Q: The target is UPF0301 protein YM304_20770, from Ilumatobacteraceae.

Target sequence: MFGTSVQTKGRLLVATPPLEDPHFDRTVVYVLEHHEDGAIGVVLNRPTIESLDEPLDRWIDLQSVPSSVFGGGPVETTALIALATTKEPLSDDHEHLSPISGEIVSADLSADPAIVAASVDAVRIFRGYAGWGAGQLDGEIAAGAWLVLDAEAGDVFSDDPEDLWHAVLRRQPGRLSWLALAPDDLSLN

Starting minibinder: MTVVERFQAAFDRIERQVRYLARLVERARRKGGTAGPMSFVKLLIQLLKVQLFEMEHLLKTDPEAKRIFGRAYRRLKRALKRLRGEADELKAAQ

All structures and binding outcomes here are computed predictions, which only experiments could confirm.

What happens with Gln17Thr in the binder's first helix, plus Phe53His and Glu54Ala in its second?

A: Gln17 starts against target Glu76, Phe53 against target Pro55, Leu56 and Ser110, and binder Glu54 against that same Leu56. The variant ranks far worse, so the start remains the working design. No reliable binding arrangement emerges. Reduced packing around target Leu56 may contribute, but the edits cannot be separated.

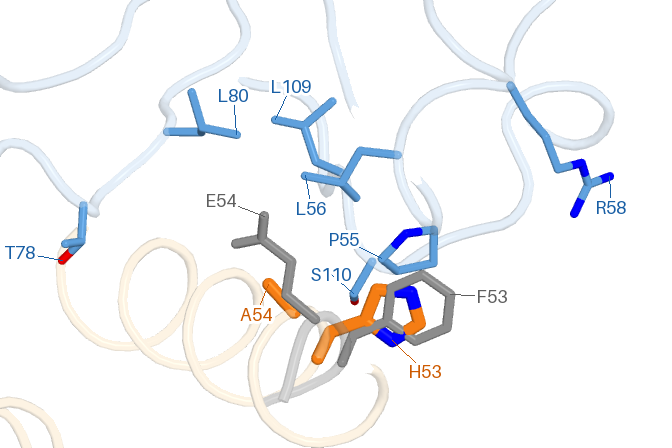
Phe53His and Glu54Ala near target Pro55, Leu56 and Ser110, with old side chains gray, new ones orange and target residues blue. Here and below, any dashes link polar atoms that lie close in one sampled model; the text follows the consensus of the predictions, so the two can differ.

Q: What about Lys31Phe in the first helix, with Val50Leu and Glu54Trp in the second?

A: Lys31 forms a salt bridge with target Glu36. Val50 touches target Leu56 and Leu109, and binder Glu54 also meets Leu56. Predicted binding is far weaker, and the edits are dropped. The model cannot place this binder with confidence; perhaps the larger side chains crowd the target's leucines.

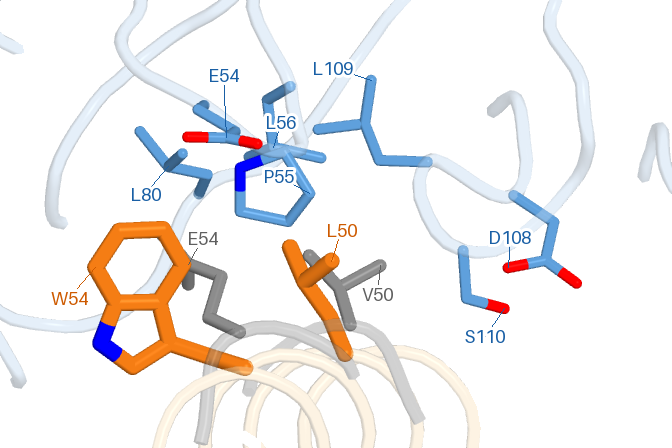
Val50Leu and Glu54Trp near target Leu56 and Leu109.

Q: And Phe40Tyr alone, in the second helix?

A: Phe40 lies against target Glu33, His35 and Ile40. The modelled interface improves, making this the working design. Tyrosine keeps those partners, while binder Leu47 gains contact with target Tyr129. The added hydroxyl shows no hydrogen bond to the target, so the cause is unclear.

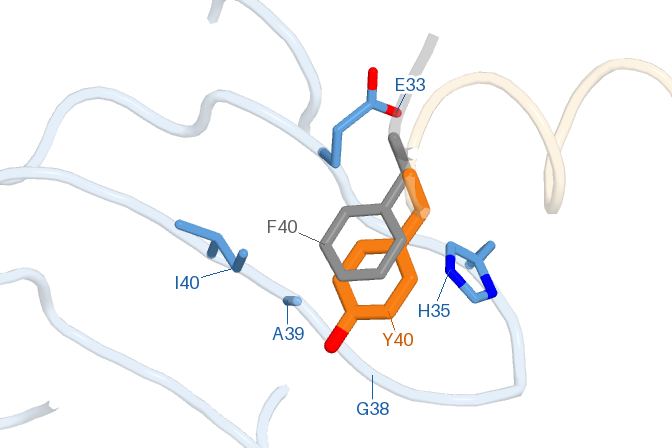
Phe40Tyr beside target Glu33, His35 and Ile40.

Q: How do Tyr20His, Tyr40Leu and Lys49Ala fare?

A: Tyr20, in the first helix, grazes target Asp37. In the second, Tyr40 covers target Glu33, His35 and Ile40, and Lys49 pairs with target Asp108. The ranking hardly moves, and the working design stays. Leu40 keeps the same neighbors, while His20 and Ala49 make no lasting contact. Binder Gln17 gains a hydrogen bond and Gln46 loses one. The Lys49 salt bridge appears dispensable here.

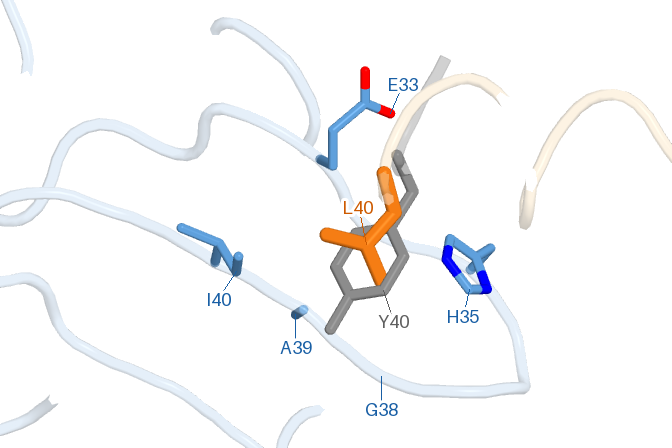
Tyr40Leu beside target Glu33, His35 and Ile40.

Q: What do Gln46Trp and Val50Trp do, midway along the second helix?

A: Gln46 hydrogen-bonds to target Ser106, and Val50 touches target Leu109. The pair is strongly disfavored by the calculation and is discarded. There is no trustworthy pose to inspect, but two bulky indole rings plausibly exceed the available room.

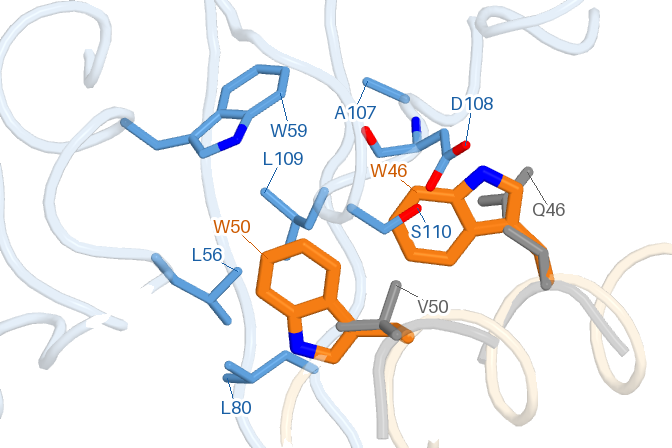
Gln46Trp and Val50Trp, overlaid on the working design's pose, near target Ala107, Asp108 and Leu109.

Q: What about Arg13Ser, Tyr40Leu and Leu43Met?

A: Arg13, in the first helix, hydrogen-bonds to target Thr78. Tyr40 occupies its usual patch, and nearby Leu43 touches target Leu32 and Ile40. Predicted binding is about the same, so nothing carries forward. Ser13 bonds to target Glu76 and Thr78, Leu40 holds the patch, and Met43 keeps only target Ile40. A new salt bridge from binder Arg16 to target Glu76 may offset the lost packing.

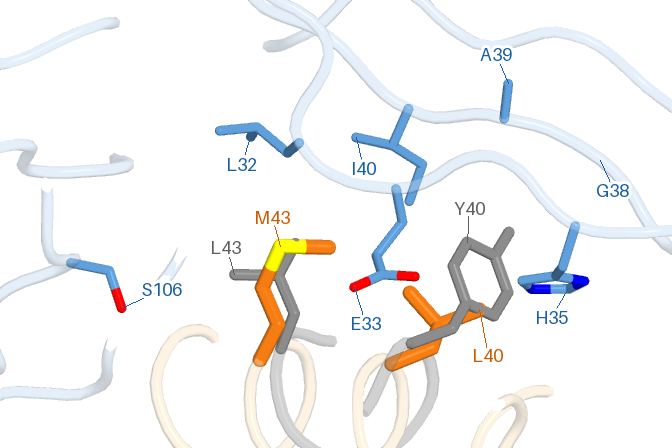
Tyr40Leu and Leu43Met near target Leu32, His35 and Ile40.

Q: And Ser39Pro, early in the second helix?

A: Ser39 only brushes target Lys9 and Glu33. This variant ranks about level and is not kept. Proline still brushes Glu33, and nearby contacts shift. It is probably tolerated because a helix's first turn has less need of the backbone hydrogen bond that proline cannot donate.

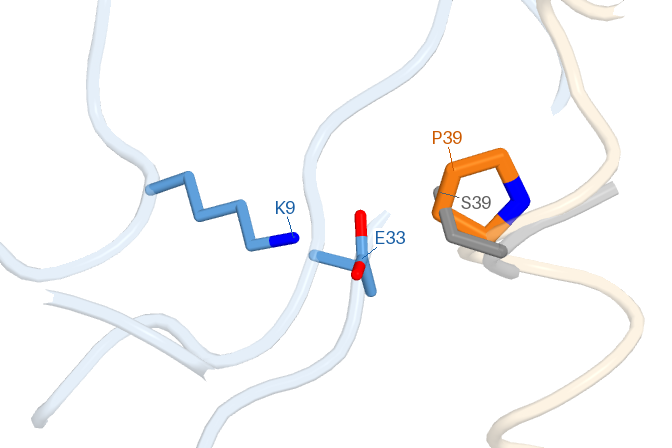
Ser39Pro beside target Lys9 and Glu33.

Q: What follows from Arg27Glu in the first helix, with Pro37Leu and His57Glu in the second?

A: Arg27 pairs with target Asp37, Pro37 grazes target His35, and His57 touches target Pro55 and hydrogen-bonds to target Glu54. The calculation has no clear preference, leaving the working design unchanged. Glu27 loses steady contact, Glu57 keeps only Pro55, and Leu37 settles against His35. Added packing might balance the lost polar contacts.

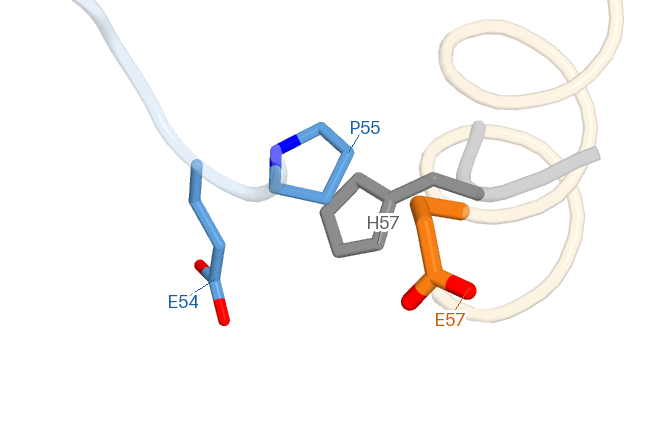
His57Glu beside target Glu54 and Pro55.

Q: How about Leu44Lys and Leu47Ile, both in the second helix?

A: Leu44 rests on target Ile40, and Leu47 on target Ile81 and Tyr129. By the model, this variant is more likely to bind, and it becomes the working design. Lys44 makes a salt bridge with target Glu76 and a hydrogen bond to Tyr129, while Ile47 fits against target Ala79 and Ile81. Lysine seems to reach polar partners that leucine cannot satisfy, though either edit could supply the gain.

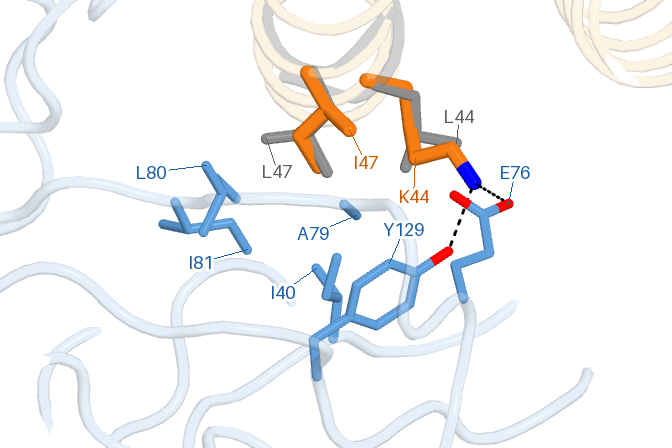
Leu44Lys and Leu47Ile among target Glu76, Ala79, Ile81 and Tyr129.

Q: What happens with Lys44Phe, Val50Met and, in the third helix, Arg84Tyr?

A: Lys44 holds target Glu76 and Tyr129, Val50 meets target Leu56 and Leu109, and Arg84 skims target Ser98. The modelled interface deteriorates sharply, so the edits are dropped. Phe44 lies against target Ile40 and Tyr129, Met50 shifts to target Asp108, Leu109 and Ser110, and Tyr84 bonds to target Asp93. Lysine's polar links vanish, as do binder Gln46's hydrogen bonds, which may outweigh the new contacts.

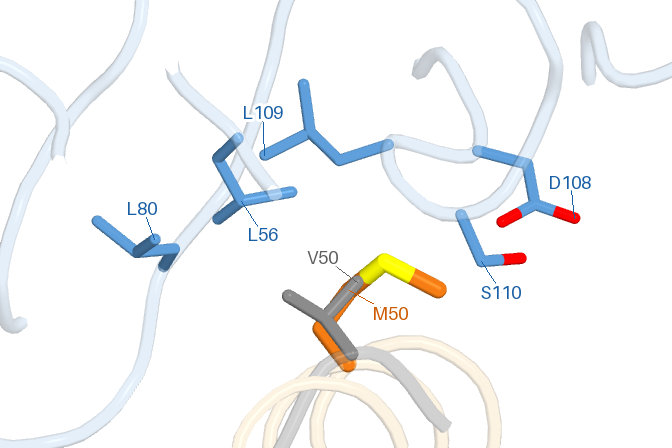
Val50Met near target Leu56, Asp108, Leu109 and Ser110.

Q: And Arg13Asn, Ser39His and Lys44Trp?

A: Arg13 now lightly touches target Thr78, Ser39 bonds to target Glu33, and Lys44 engages target Glu76 and Tyr129. Predicted binding is weaker, and the working design stands. Asn13 hydrogen-bonds to Glu76, and His39 to target Lys9, Glu33 and the Pro99 backbone. Trp44 rests on target Ile40 and Tyr129. The extra bonds may not compensate for losing lysine's charge pairing.

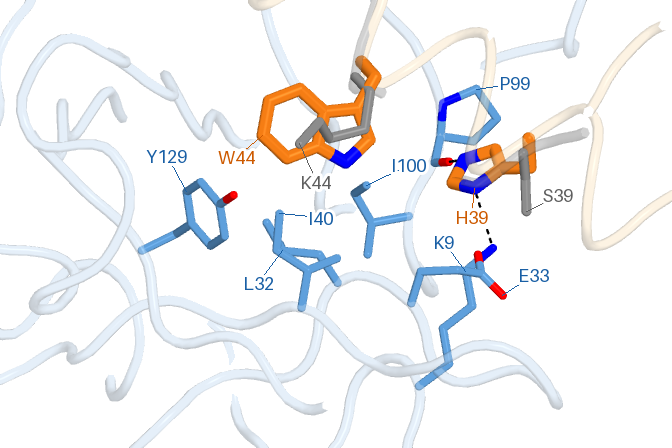
Ser39His and Lys44Trp near target Lys9, Glu33, Ile40 and Tyr129.

Q: What does the reversal Tyr40Phe do alone?

A: Tyr40 still contacts target Glu33, His35 and Ile40. The ranking is essentially unchanged, so tyrosine stays. Phenylalanine keeps those contacts, although binder Lys31 loses its salt bridge to target Glu36. Tyrosine's earlier advantage apparently depends on the surrounding sequence.

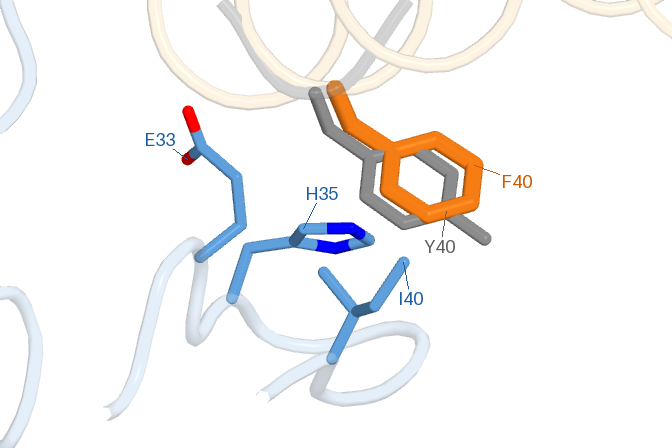
Tyr40Phe beside target Glu33, His35 and Ile40.

Q: What if Tyr40Phe comes with Pro37Leu and Thr61Gln?

A: Tyr40 has the same partners, while Pro37 and Thr61, at opposite ends of the second helix, lack steady target contacts. This combination is favored by the calculation and becomes the working design. Leu37 nestles against target His35 and Glu36, Phe40 holds its patch, and Gln61 grazes target Glu54. Binder Thr34 gains a hydrogen bond to Glu36, while Lys31 and Ser39 lose polar links. Leucine's packing is a plausible contributor, but it is never isolated, and the earlier variant containing it only ties.

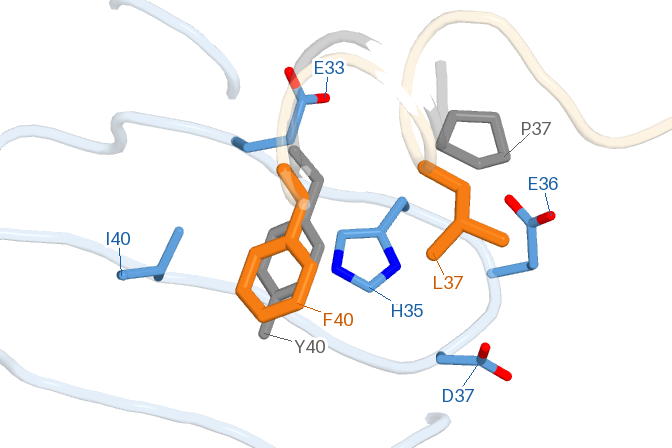
Tyr40Phe and Pro37Leu near target His35, Glu36 and Ile40.

Q: How do Lys42His, Lys44Phe and Gln46His fare in the second helix?

A: Lys42 pairs with target Asp93, and Lys44 with target Glu76 and Tyr129. Gln46 bonds to target Ser106 and the Ala107 backbone. The variant ranks worse and is set aside. His42 merely skims target Ser98, Phe44 contacts target Ile40 and Tyr129, and His46 keeps the Ser106 bond but loses the backbone one. Removing both lysines probably suits this acidic surface poorly.

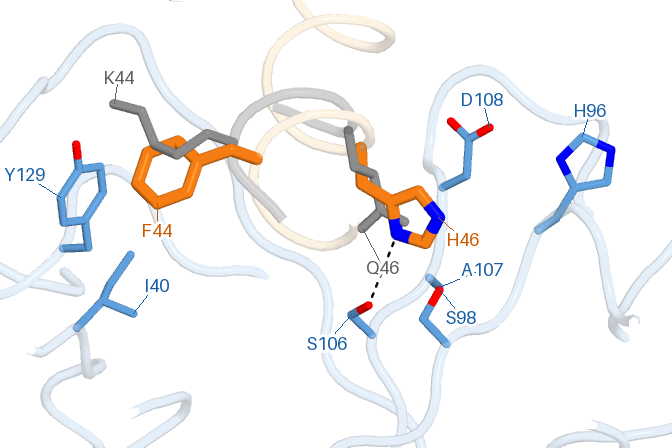
Gln46His and Lys44Phe near target Ile40, Ser106, Ala107 and Tyr129.

Q: And Gly36Asn with Phe53Tyr, in the same helix?

A: Gly36 makes faint contact with target Glu33 and His35, and Phe53 covers target Pro55, Leu56, Arg58 and Ser110. Predicted binding stays similar, and neither edit is kept. Asn36 hydrogen-bonds to target Glu33 and the His34 backbone, and Tyr53 to Arg58. These bonds may only repay the cost of displacing water.

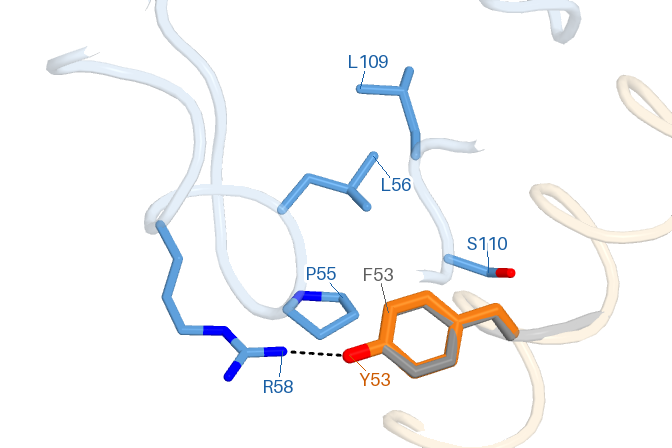
Phe53Tyr beside target Pro55, Leu56, Arg58 and Ser110.

Q: Which design ranks best overall?

A: The one carrying Pro37Leu, Leu44Lys, Leu47Ile and Thr61Gln, which ranks far better than the start and has a confidently predicted interface.

Its sequence: MTVVERFQAAFDRIERQVRYLARLVERARRKGGTAGLMSFVKLKIQILKVQLFEMEHLLKQDPEAKRIFGRAYRRLKRALKRLRGEADELKAAQ

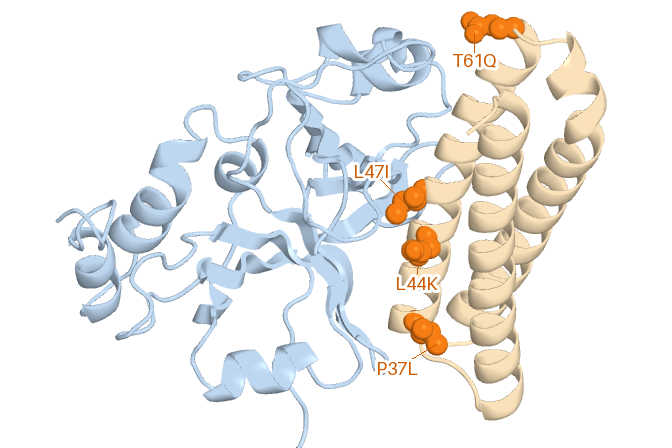
The whole final complex, with the target pale blue, the binder pale orange and side chains that differ from the start as orange spheres.

Q: What does this target want from a binder?

A: The predictions favor a second helix with closely fitting nonpolar side chains: Leu37 and Phe40 around target His35, Leu43 on target Leu32 and Ile40, Ile47 on target Ala79 and Ile81, and Val50 and Phe53 around target Leu56. Binder position 40 also accepts tyrosine and, in combinations, leucine.

Around that core, they favor positive charges facing target acids, notably Lys44 at target Glu76 and perhaps Lys42 at target Asp93, along with Gln46 bonding to target Ser106 and Ala107. They disfavor variants with an aromatic residue at binder position 44 or a side chain larger than valine at 50, although those edits always come with others. Additional hydrogen bonds do not reliably strengthen predicted binding.